Q: The target is a DUF721 domain-containing protein from Capnocytophaga, possibly just one domain of it: MSSYNLRYNSETPLKDVILAIFKRYNLNYGIDKVRVKEAWVEVMGKTIVRYTVNVRLQGSRLYVTLNNASLREDLNYGKSKLVNMLNEHLQKEVVKDIIFL

The starting binder is a nanobody: QVQLQESGGGLVQAGDSLRLSCAASGRTSSIKVVGWFRQAPGKEREFVAASILFTLYADSVKGRFTISRNNAKNTVYLQMNSLKPEDTAVYYCVALSRDYSNIDYLEEVADYWGQGTQVTVSS

Predicted starting complex, target first:
């Protein structure tokens, strides 16, 4: 119930401006959730996607479920490079860490 | 610039093993990705193996081929076991000077290619 319609009202309460800013941040996060899944596919390619069961973003942490234990170990060893490659593809620092499950 | 030179090819019988070497020279500290492609007569060039953040193999060689590196010697190896006549091809070493993980495009984006070494497997 916090959303507010900002029109020609120069006396709009500060709380309504703050809520509009938060709504904009939540929209950007929703876009980031979609874009990061697409980035995983593009950065890793079909071969790795074949082993990928699920990809989800919670905050700045990317959870990736893999159905191959050897691949999981290898990717976890190089995860700092993966973070950089994903964010470079996104042209934005969306991911700060990756958790392989 | 980086220069790649393959060696170790030859004629072997089915079931034999062979180890290919790929010696890198020049500005080798810039190399981030290494891999192998092969091309049989009358066929398109195909992916064999790559060492990036992880190791990937084509399904046709998985379990039989192993890619490895000796960074002190700037050399990449392809150990090929249980060779089959369908493994007959010219084998090419490739390298890329940036982090890259999508093998679907490795052939297009590779910075350096070797001249190739012939592997022939007779039945």
């Amino acid at each position: 119930m916090s959303s507010y319609n900002l029109r020609y009202n120069s006396e709009t309460p500060l709380k309504d401006v703050i809520l509009a800013i938060f709504k904009r941040y939540n929209l950007n996060y929703g876009i980031d959730k979609v874009r990061v899944k697409e980035a995983w596919v593009e950065v890793m390619g079909k071969t790795i996607v074949r082993y990928t069961v699920n990809v989800r973003l919670q905050g700045s942490r990317l959870y990736v479920t893999l159905n191959n234990a050897s691949l999981r170990e290898d990717l976890n060893y190089g995860k700092s490079k993966l973070v950089n490659m994903l964010n470079e593809h996104l042209q934005k620092e969306v991911v700060k860490d990756i958790i392989f499950l | 610039q980086v220069q790649l030179q393959e060696s170790g090819g030859g004629l072997v019988q089915a079931g034999d093993s062979l180890r290919l070497s790929c010696a890198a020279s020049g500005r080798t500290s810039s190399i981030k990705v290494v891999g192998w492609f092969r091309q049989a007569p009358g066929k398109e060039r195909e992916f064999v193996a790559a060492s990036i953040l992880f190791t990937l193999y084509a399904d046709s060689v998985k379990g039989r081929f192993t890619i490895s590196r000796n960074n002190a010697k700037n050399t990449v190896y392809l150990q090929m076991n249980s060779l089959k006549p369908e493994d007959t091809a010219v084998y090419y070493c490739v390298a890329l000077s940036r982090d890259y993980s999508n093998i679907d495009y490795l052939e297009e984006v590779a910075d350096y290619w070797g001249q190739g070494t012939q592997v022939t497997v007779s039945s």

How does it sit?

A: The structures and binding outcomes here all come from prediction, not measurement. Numbering runs sequentially along each chain, not by an antibody scheme.

The nanobody meets a mostly helical surface. In its CDR2 loop, Leu53 rests against target Lys81, Leu82 and Met85, Phe54 covers a largely hydrophobic patch, Leu56 touches target Thr47, and Asp59 pairs with target Arg50. Framework Lys62 hydrogen-bonds to target Tyr51. In CDR3, Asp99 forms a salt bridge with target Lys81, while Ser101, Asn102 and Asp104 hydrogen-bond to the target backbone between Glu42 and Lys46.

Q: What happens with p.Phe54Leu and p.Ser101Asn? Phe54 contacts target Met44, Ile48, Leu71, Asp74 and Leu75, while Ser101 bonds to the target's Val43 backbone and touches its Met44.

A: Predicted binding is reduced, so the starting design remains the running best. Leu54 no longer reaches target Met44 or Leu71, and Asn101 trades serine's contacts for one with target Met85. Either loss could be responsible.

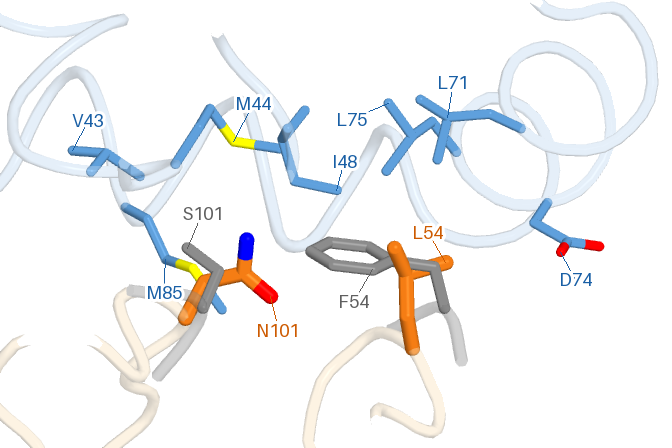
Mutations p.Phe54Leu and p.Ser101Asn near target Val43, Met44, Leu75 and Met85, with old side chains gray, new ones orange and target residues blue. The close-ups each come from a single predicted structure, whose polar contacts are dashed; some don't hold up in repeat predictions, and the text doesn't count them.

Q: Tyr105 in CDR3 has no steady contact with the target. What does p.Tyr105Lys do?

A: The modelled interaction gets stronger, and this mutant becomes the running best. Lys105 forms a salt bridge with target Glu42. That new pairing of opposite charges probably explains the gain, even though binder Asp59 loses its bridge to target Arg50.

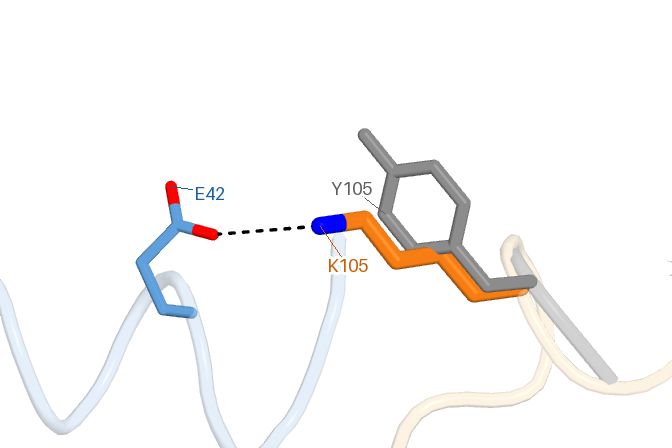
Mutation p.Tyr105Lys with target Glu42.

Q: How about p.Leu53Phe with p.Asn102Ser? Leu53 lies against target Lys81, Leu82 and Met85. Asn102 bonds to the backbone of target Glu42 and Val43 and touches Met44 and Gly45.

A: The pair reduces predicted binding and is dropped. Phe53 gains target Gly78 but loses Met85. Ser102 keeps only the backbone-to-backbone bond with target Val43, which needs no particular side chain. Serine may be too short to replace asparagine, though the phenylalanine could also contribute.

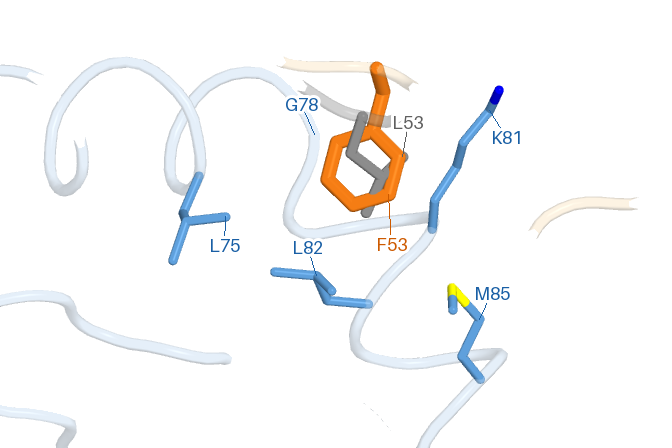
Mutation p.Leu53Phe among target Gly78, Lys81, Leu82 and Met85.

Q: Take p.Leu53Val, p.Phe54Lys, p.Ile103Leu and p.Asp104Tyr together. Leu53 and Phe54 cover the hydrophobic patch, Ile103 touches target Thr47, and Asp104 bonds to the backbone of target Lys46.

A: The modelled interaction gets much weaker, and none of these is kept. The binder has no reliable placement, so new contacts cannot be described. Putting a charge on the hydrophobic patch and removing aspartate's hydrogen bond are both plausible causes.

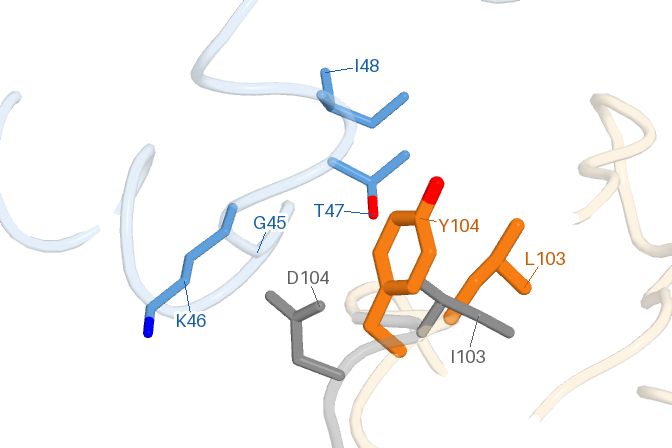
Mutations p.Asp104Tyr and p.Ile103Leu, laid onto the earlier design's pose, near target Gly45, Lys46, Thr47 and Ile48.

Q: What of p.Asp59Val and p.Asp99Phe? Asp59 now lacks a steady partner, while Asp99 pairs with target Lys81 and touches Met85.

A: Predicted binding is reduced, and both aspartates stay. Val59 makes no lasting contact. Phe99 still touches target Lys81 and Met85 but cannot form the salt bridge, which is the likeliest cost, although that mutation is not isolated.

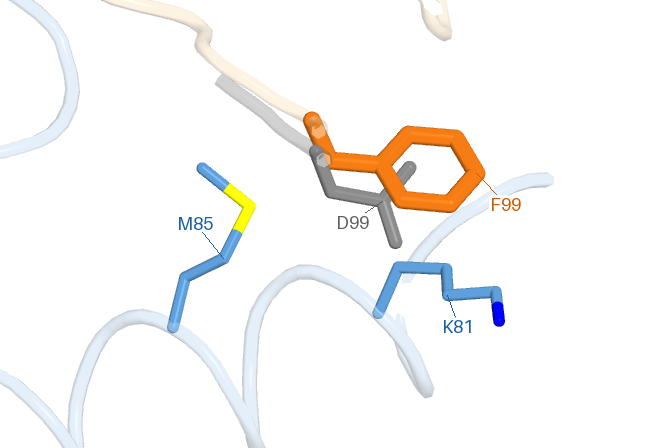
Mutation p.Asp99Phe beside target Lys81 and Met85.

Q: Suppose p.Leu53Ile accompanies p.Asn102Ser. Leu53 still meets target Lys81, Leu82 and Met85, and Asn102 still holds the backbone at target Glu42 and Val43.

A: Predicted binding is sharply reduced, so the running best stands. No trustworthy pose emerges. Both mutants containing Ser102 have fared worse, which casts suspicion on losing asparagine, but both also alter position 53.

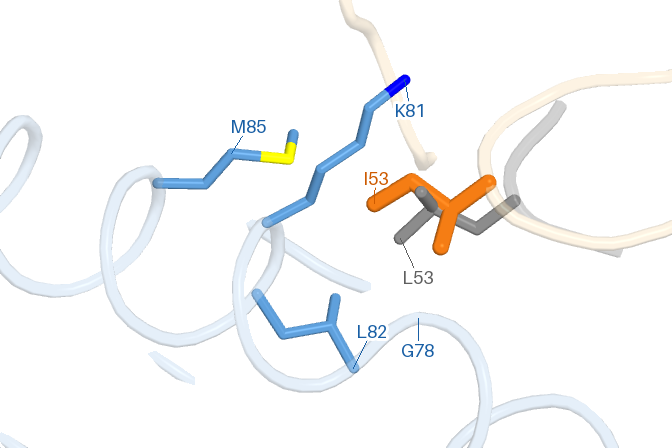
Mutation p.Leu53Ile near target Gly78, Lys81, Leu82 and Met85.

Q: Leu56 in CDR2 leans on target Thr47. How does p.Leu56Gln fare?

A: Predicted binding is essentially unchanged, and leucine stays. Gln56 has no steady partner, and binder Ser101 and Ile103 lose their packing against target Met44 and Thr47, respectively. Leucine's contact appears to contribute little.

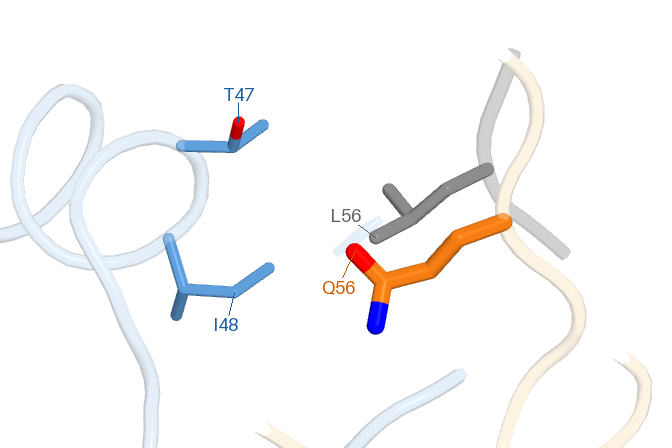
Mutation p.Leu56Gln near target Thr47 and Ile48.

Q: And p.Ser101Met? This CDR3 serine bonds to the backbone of target Val43 and touches Met44.

A: Here the modelled interaction gets stronger, giving a new running best. Met101 gives up the hydrogen bond but nestles against target Met44, Leu82 and Met85. A long, flexible, nonpolar side chain probably suits this greasy surface better than serine or asparagine. Nearby, binder Leu53 gains target Gly78, while Phe54 loses target Ile48.

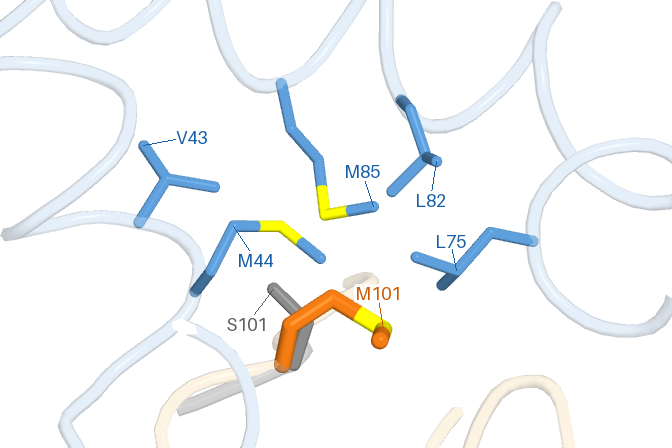
Mutation p.Ser101Met among target Val43, Met44, Leu82 and Met85.

Q: Ile103 in CDR3 rests on target Thr47. What follows from p.Ile103Tyr?

A: The modelled interaction becomes far weaker, and isoleucine is retained. Tyr103 makes no steady target contact, while binder Phe54 regains target Ile48. These small shifts hardly explain so large a drop. Perhaps the bulky ring disturbs the loop between its hydrogen-bonding neighbours.

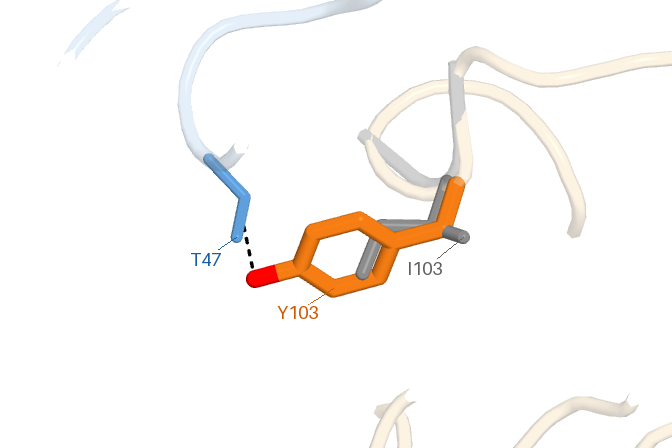
Mutation p.Ile103Tyr beside target Thr47.

Q: Consider p.Ile52Ala with p.Phe54Ile, both in CDR2. Ile52 has no regular target contact, and Phe54 now touches target Leu71, Asp74 and Leu75.

A: Predicted binding is improved, and both mutations enter the running best. Ala52 stays off the target, and Ile54 keeps only target Asp74 and Leu75. Binder Met101 also loses target Leu82, and Asn102 loses target Met44. The contacts do not explain the gain. The smaller pair may let the loop settle better, but neither mutation earns the credit alone.

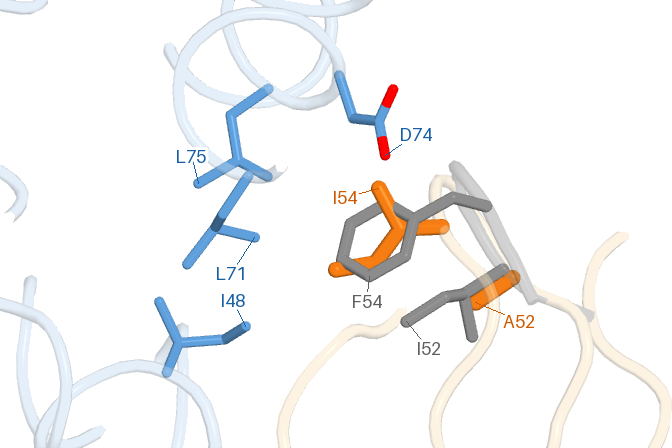
Mutations p.Phe54Ile and p.Ile52Ala near target Ile48, Leu71, Asp74 and Leu75.

Q: What about p.Leu53Tyr and p.Leu56Asn? Leu53 sits against target Gly78, Lys81 and Leu82, while Leu56 only grazes target Thr47 and Ile48.

A: They bring a large reduction in predicted binding and are discarded. Tyr53 hydrogen-bonds to the backbone of target Gly78 but loses Leu82. Asn56 has no steady partner, and binder Ile103 slips off target Thr47. Since glutamine was tolerated at 56, tyrosine is the likelier culprit, its new bond perhaps failing to repay lost hydrophobic packing.

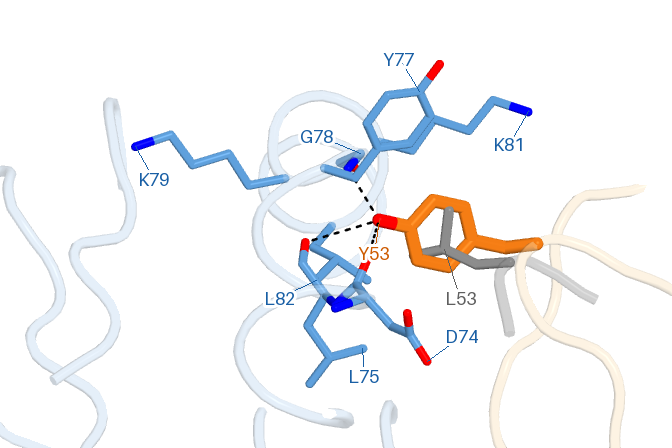
Mutation p.Leu53Tyr among target Leu75, Gly78, Lys81 and Leu82.

Q: Val34 in CDR1 makes no steady target contact. What is the result of p.Val34Ala?

A: The modelled interaction is about as strong as before, so the mutation is not adopted here. Ala34 also stays clear of the target, which probably explains the indifference, though binder Asn102 regains target Met44.

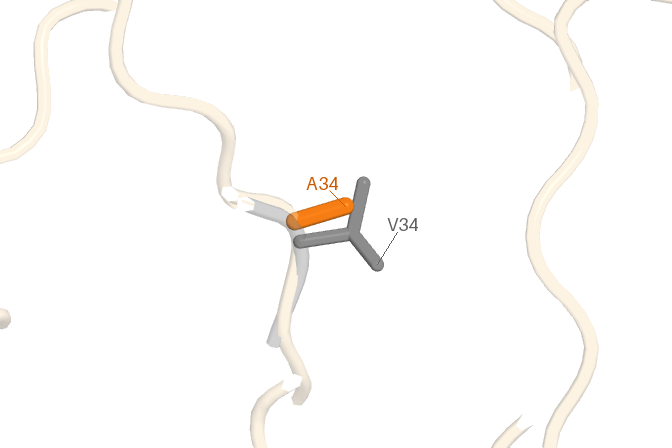
Mutation p.Val34Ala, with no target residue close enough to draw.

Q: And p.Ser97Pro, at a CDR3 serine with no lasting target contact?

A: Predicted binding is effectively unchanged, and serine remains. Pro97 finds no partner either. Proline restricts the backbone, but the loop seems to accept that without benefiting.

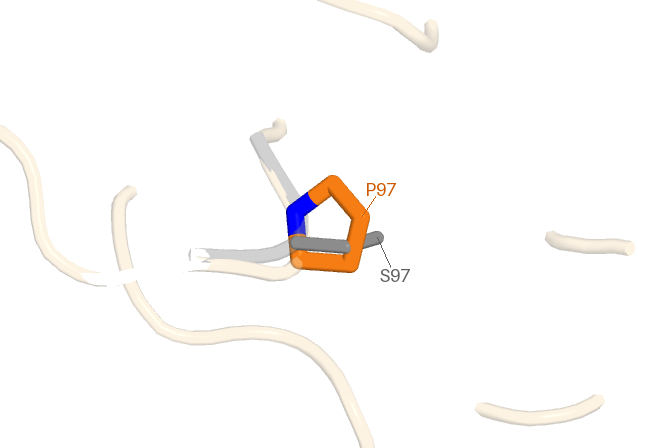
Mutation p.Ser97Pro, with no target residue near enough to show.

Q: Asp104 touches target Lys46 and hydrogen-bonds to its backbone. What does p.Asp104Tyr do by itself?

A: Predicted binding is greatly reduced, so aspartate stays. Tyr104 still touches target Lys46, but the hydrogen bond disappears, as does binder Ile103's contact with target Thr47. Target Lys46 lies at the start of a helix, where exposed backbone NH groups welcome a carboxylate, a role tyrosine probably cannot fill. This may also help explain the earlier mutant containing Tyr104.

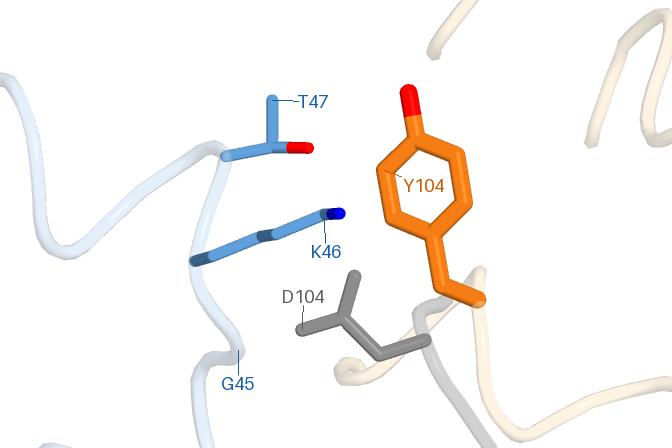
Mutation p.Asp104Tyr beside target Gly45, Lys46 and Thr47.

Q: How do p.Val34Ala, p.Leu53Ile, p.Thr55Lys and p.Ile103Val fare together? Val34 and CDR2's Thr55 lack steady contacts, Leu53 meets target Gly78, Lys81 and Leu82, and Ile103 touches target Thr47.

A: Predicted binding is improved, and all are carried into the running best. Ile53 keeps target Lys81 and Leu82, Val103 just brushes target Thr47, and Ala34 and Lys55 have no steady partners. Binder Lys62 regains its hydrogen bond to target Tyr51, which may help, but no single mutation can be credited. Isoleucine is evidently acceptable at 53 in this setting, adding to the suspicion against Ser102 earlier.

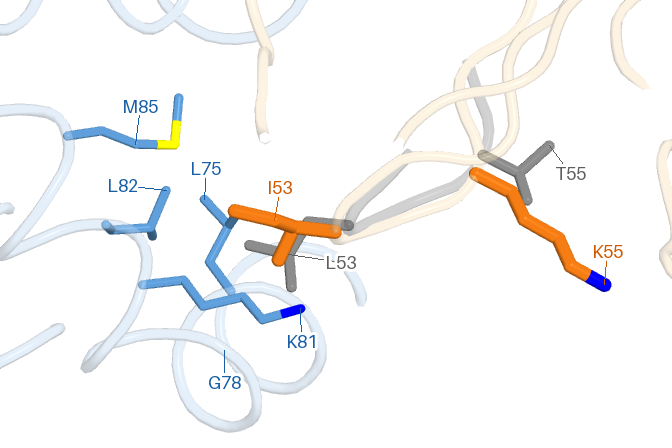
Mutations p.Leu53Ile and p.Thr55Lys near target Gly78, Lys81, Leu82 and Met85.

Q: What happens with p.Ala52Met, p.Ile53Leu, p.Met101Ile and p.Lys105Tyr? Ala52 has no steady partner, Ile53 touches target Lys81 and Leu82, Met101 touches target Met44 and Met85, and Lys105 pairs with target Glu42.

A: The modelled interaction gets weaker, leaving the running best in place. Met52 and Tyr105 make no steady contacts. Leu53 trades target Lys81 for Gly78, Ile101 shifts to target Val43, Met44 and Ile48, and binder Asn102 loses its backbone bond to target Val43. Losing the Glu42 salt bridge probably contributes, since Lys105 helped on its own.

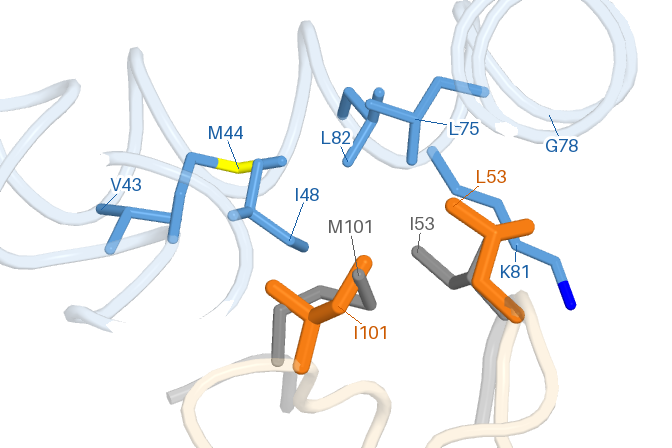
Mutations p.Met101Ile and p.Ile53Leu among target Val43, Met44, Ile48, Gly78, Lys81 and Leu82.

Q: Which design is best overall?

A: It carries p.Val34Ala, p.Ile52Ala, p.Leu53Ile, p.Phe54Ile, p.Thr55Lys, p.Ser101Met, p.Ile103Val and p.Tyr105Lys. Its predicted binding is greatly improved over the start, and its interface is modelled with confidence. Its sequence is: QVQLQESGGGLVQAGDSLRLSCAASGRTSSIKVAGWFRQAPGKEREFVAASAIIKLYADSVKGRFTISRNNAKNTVYLQMNSLKPEDTAVYYCVALSRDYMNVDKLEEVADYWGQGTQVTVSS

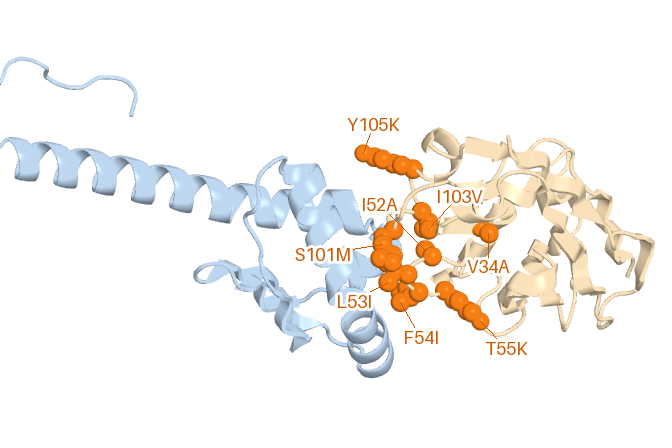
The whole final complex, with the target pale blue, the binder pale orange and side chains that differ from the start as orange spheres.

Q: What does this target want from a binder?

A: The predictions favor a nonpolar core with well-placed polar anchors. The core has isoleucine at binder position 53 against target Lys81 and Leu82, isoleucine at 54 against target Asp74 and Leu75, and methionine at 101 against target Met44 and Met85. Binder Asn102 and Asp104 hold the target backbone from Glu42 to Lys46, while binder Lys105 and Asp99 pair with target Glu42 and Lys81, respectively. Binder Asp59 and Lys62 add contacts with target Arg50 and Tyr51, though these come and go.

The clearest things to avoid are tyrosine at binder position 103, where compact isoleucine or valine fits, and at 104. On evidence from combined mutations only, the predictions also disfavor aromatic rings at 53, lysine at 54, serine at 102, and losing the charge at 99 or 105.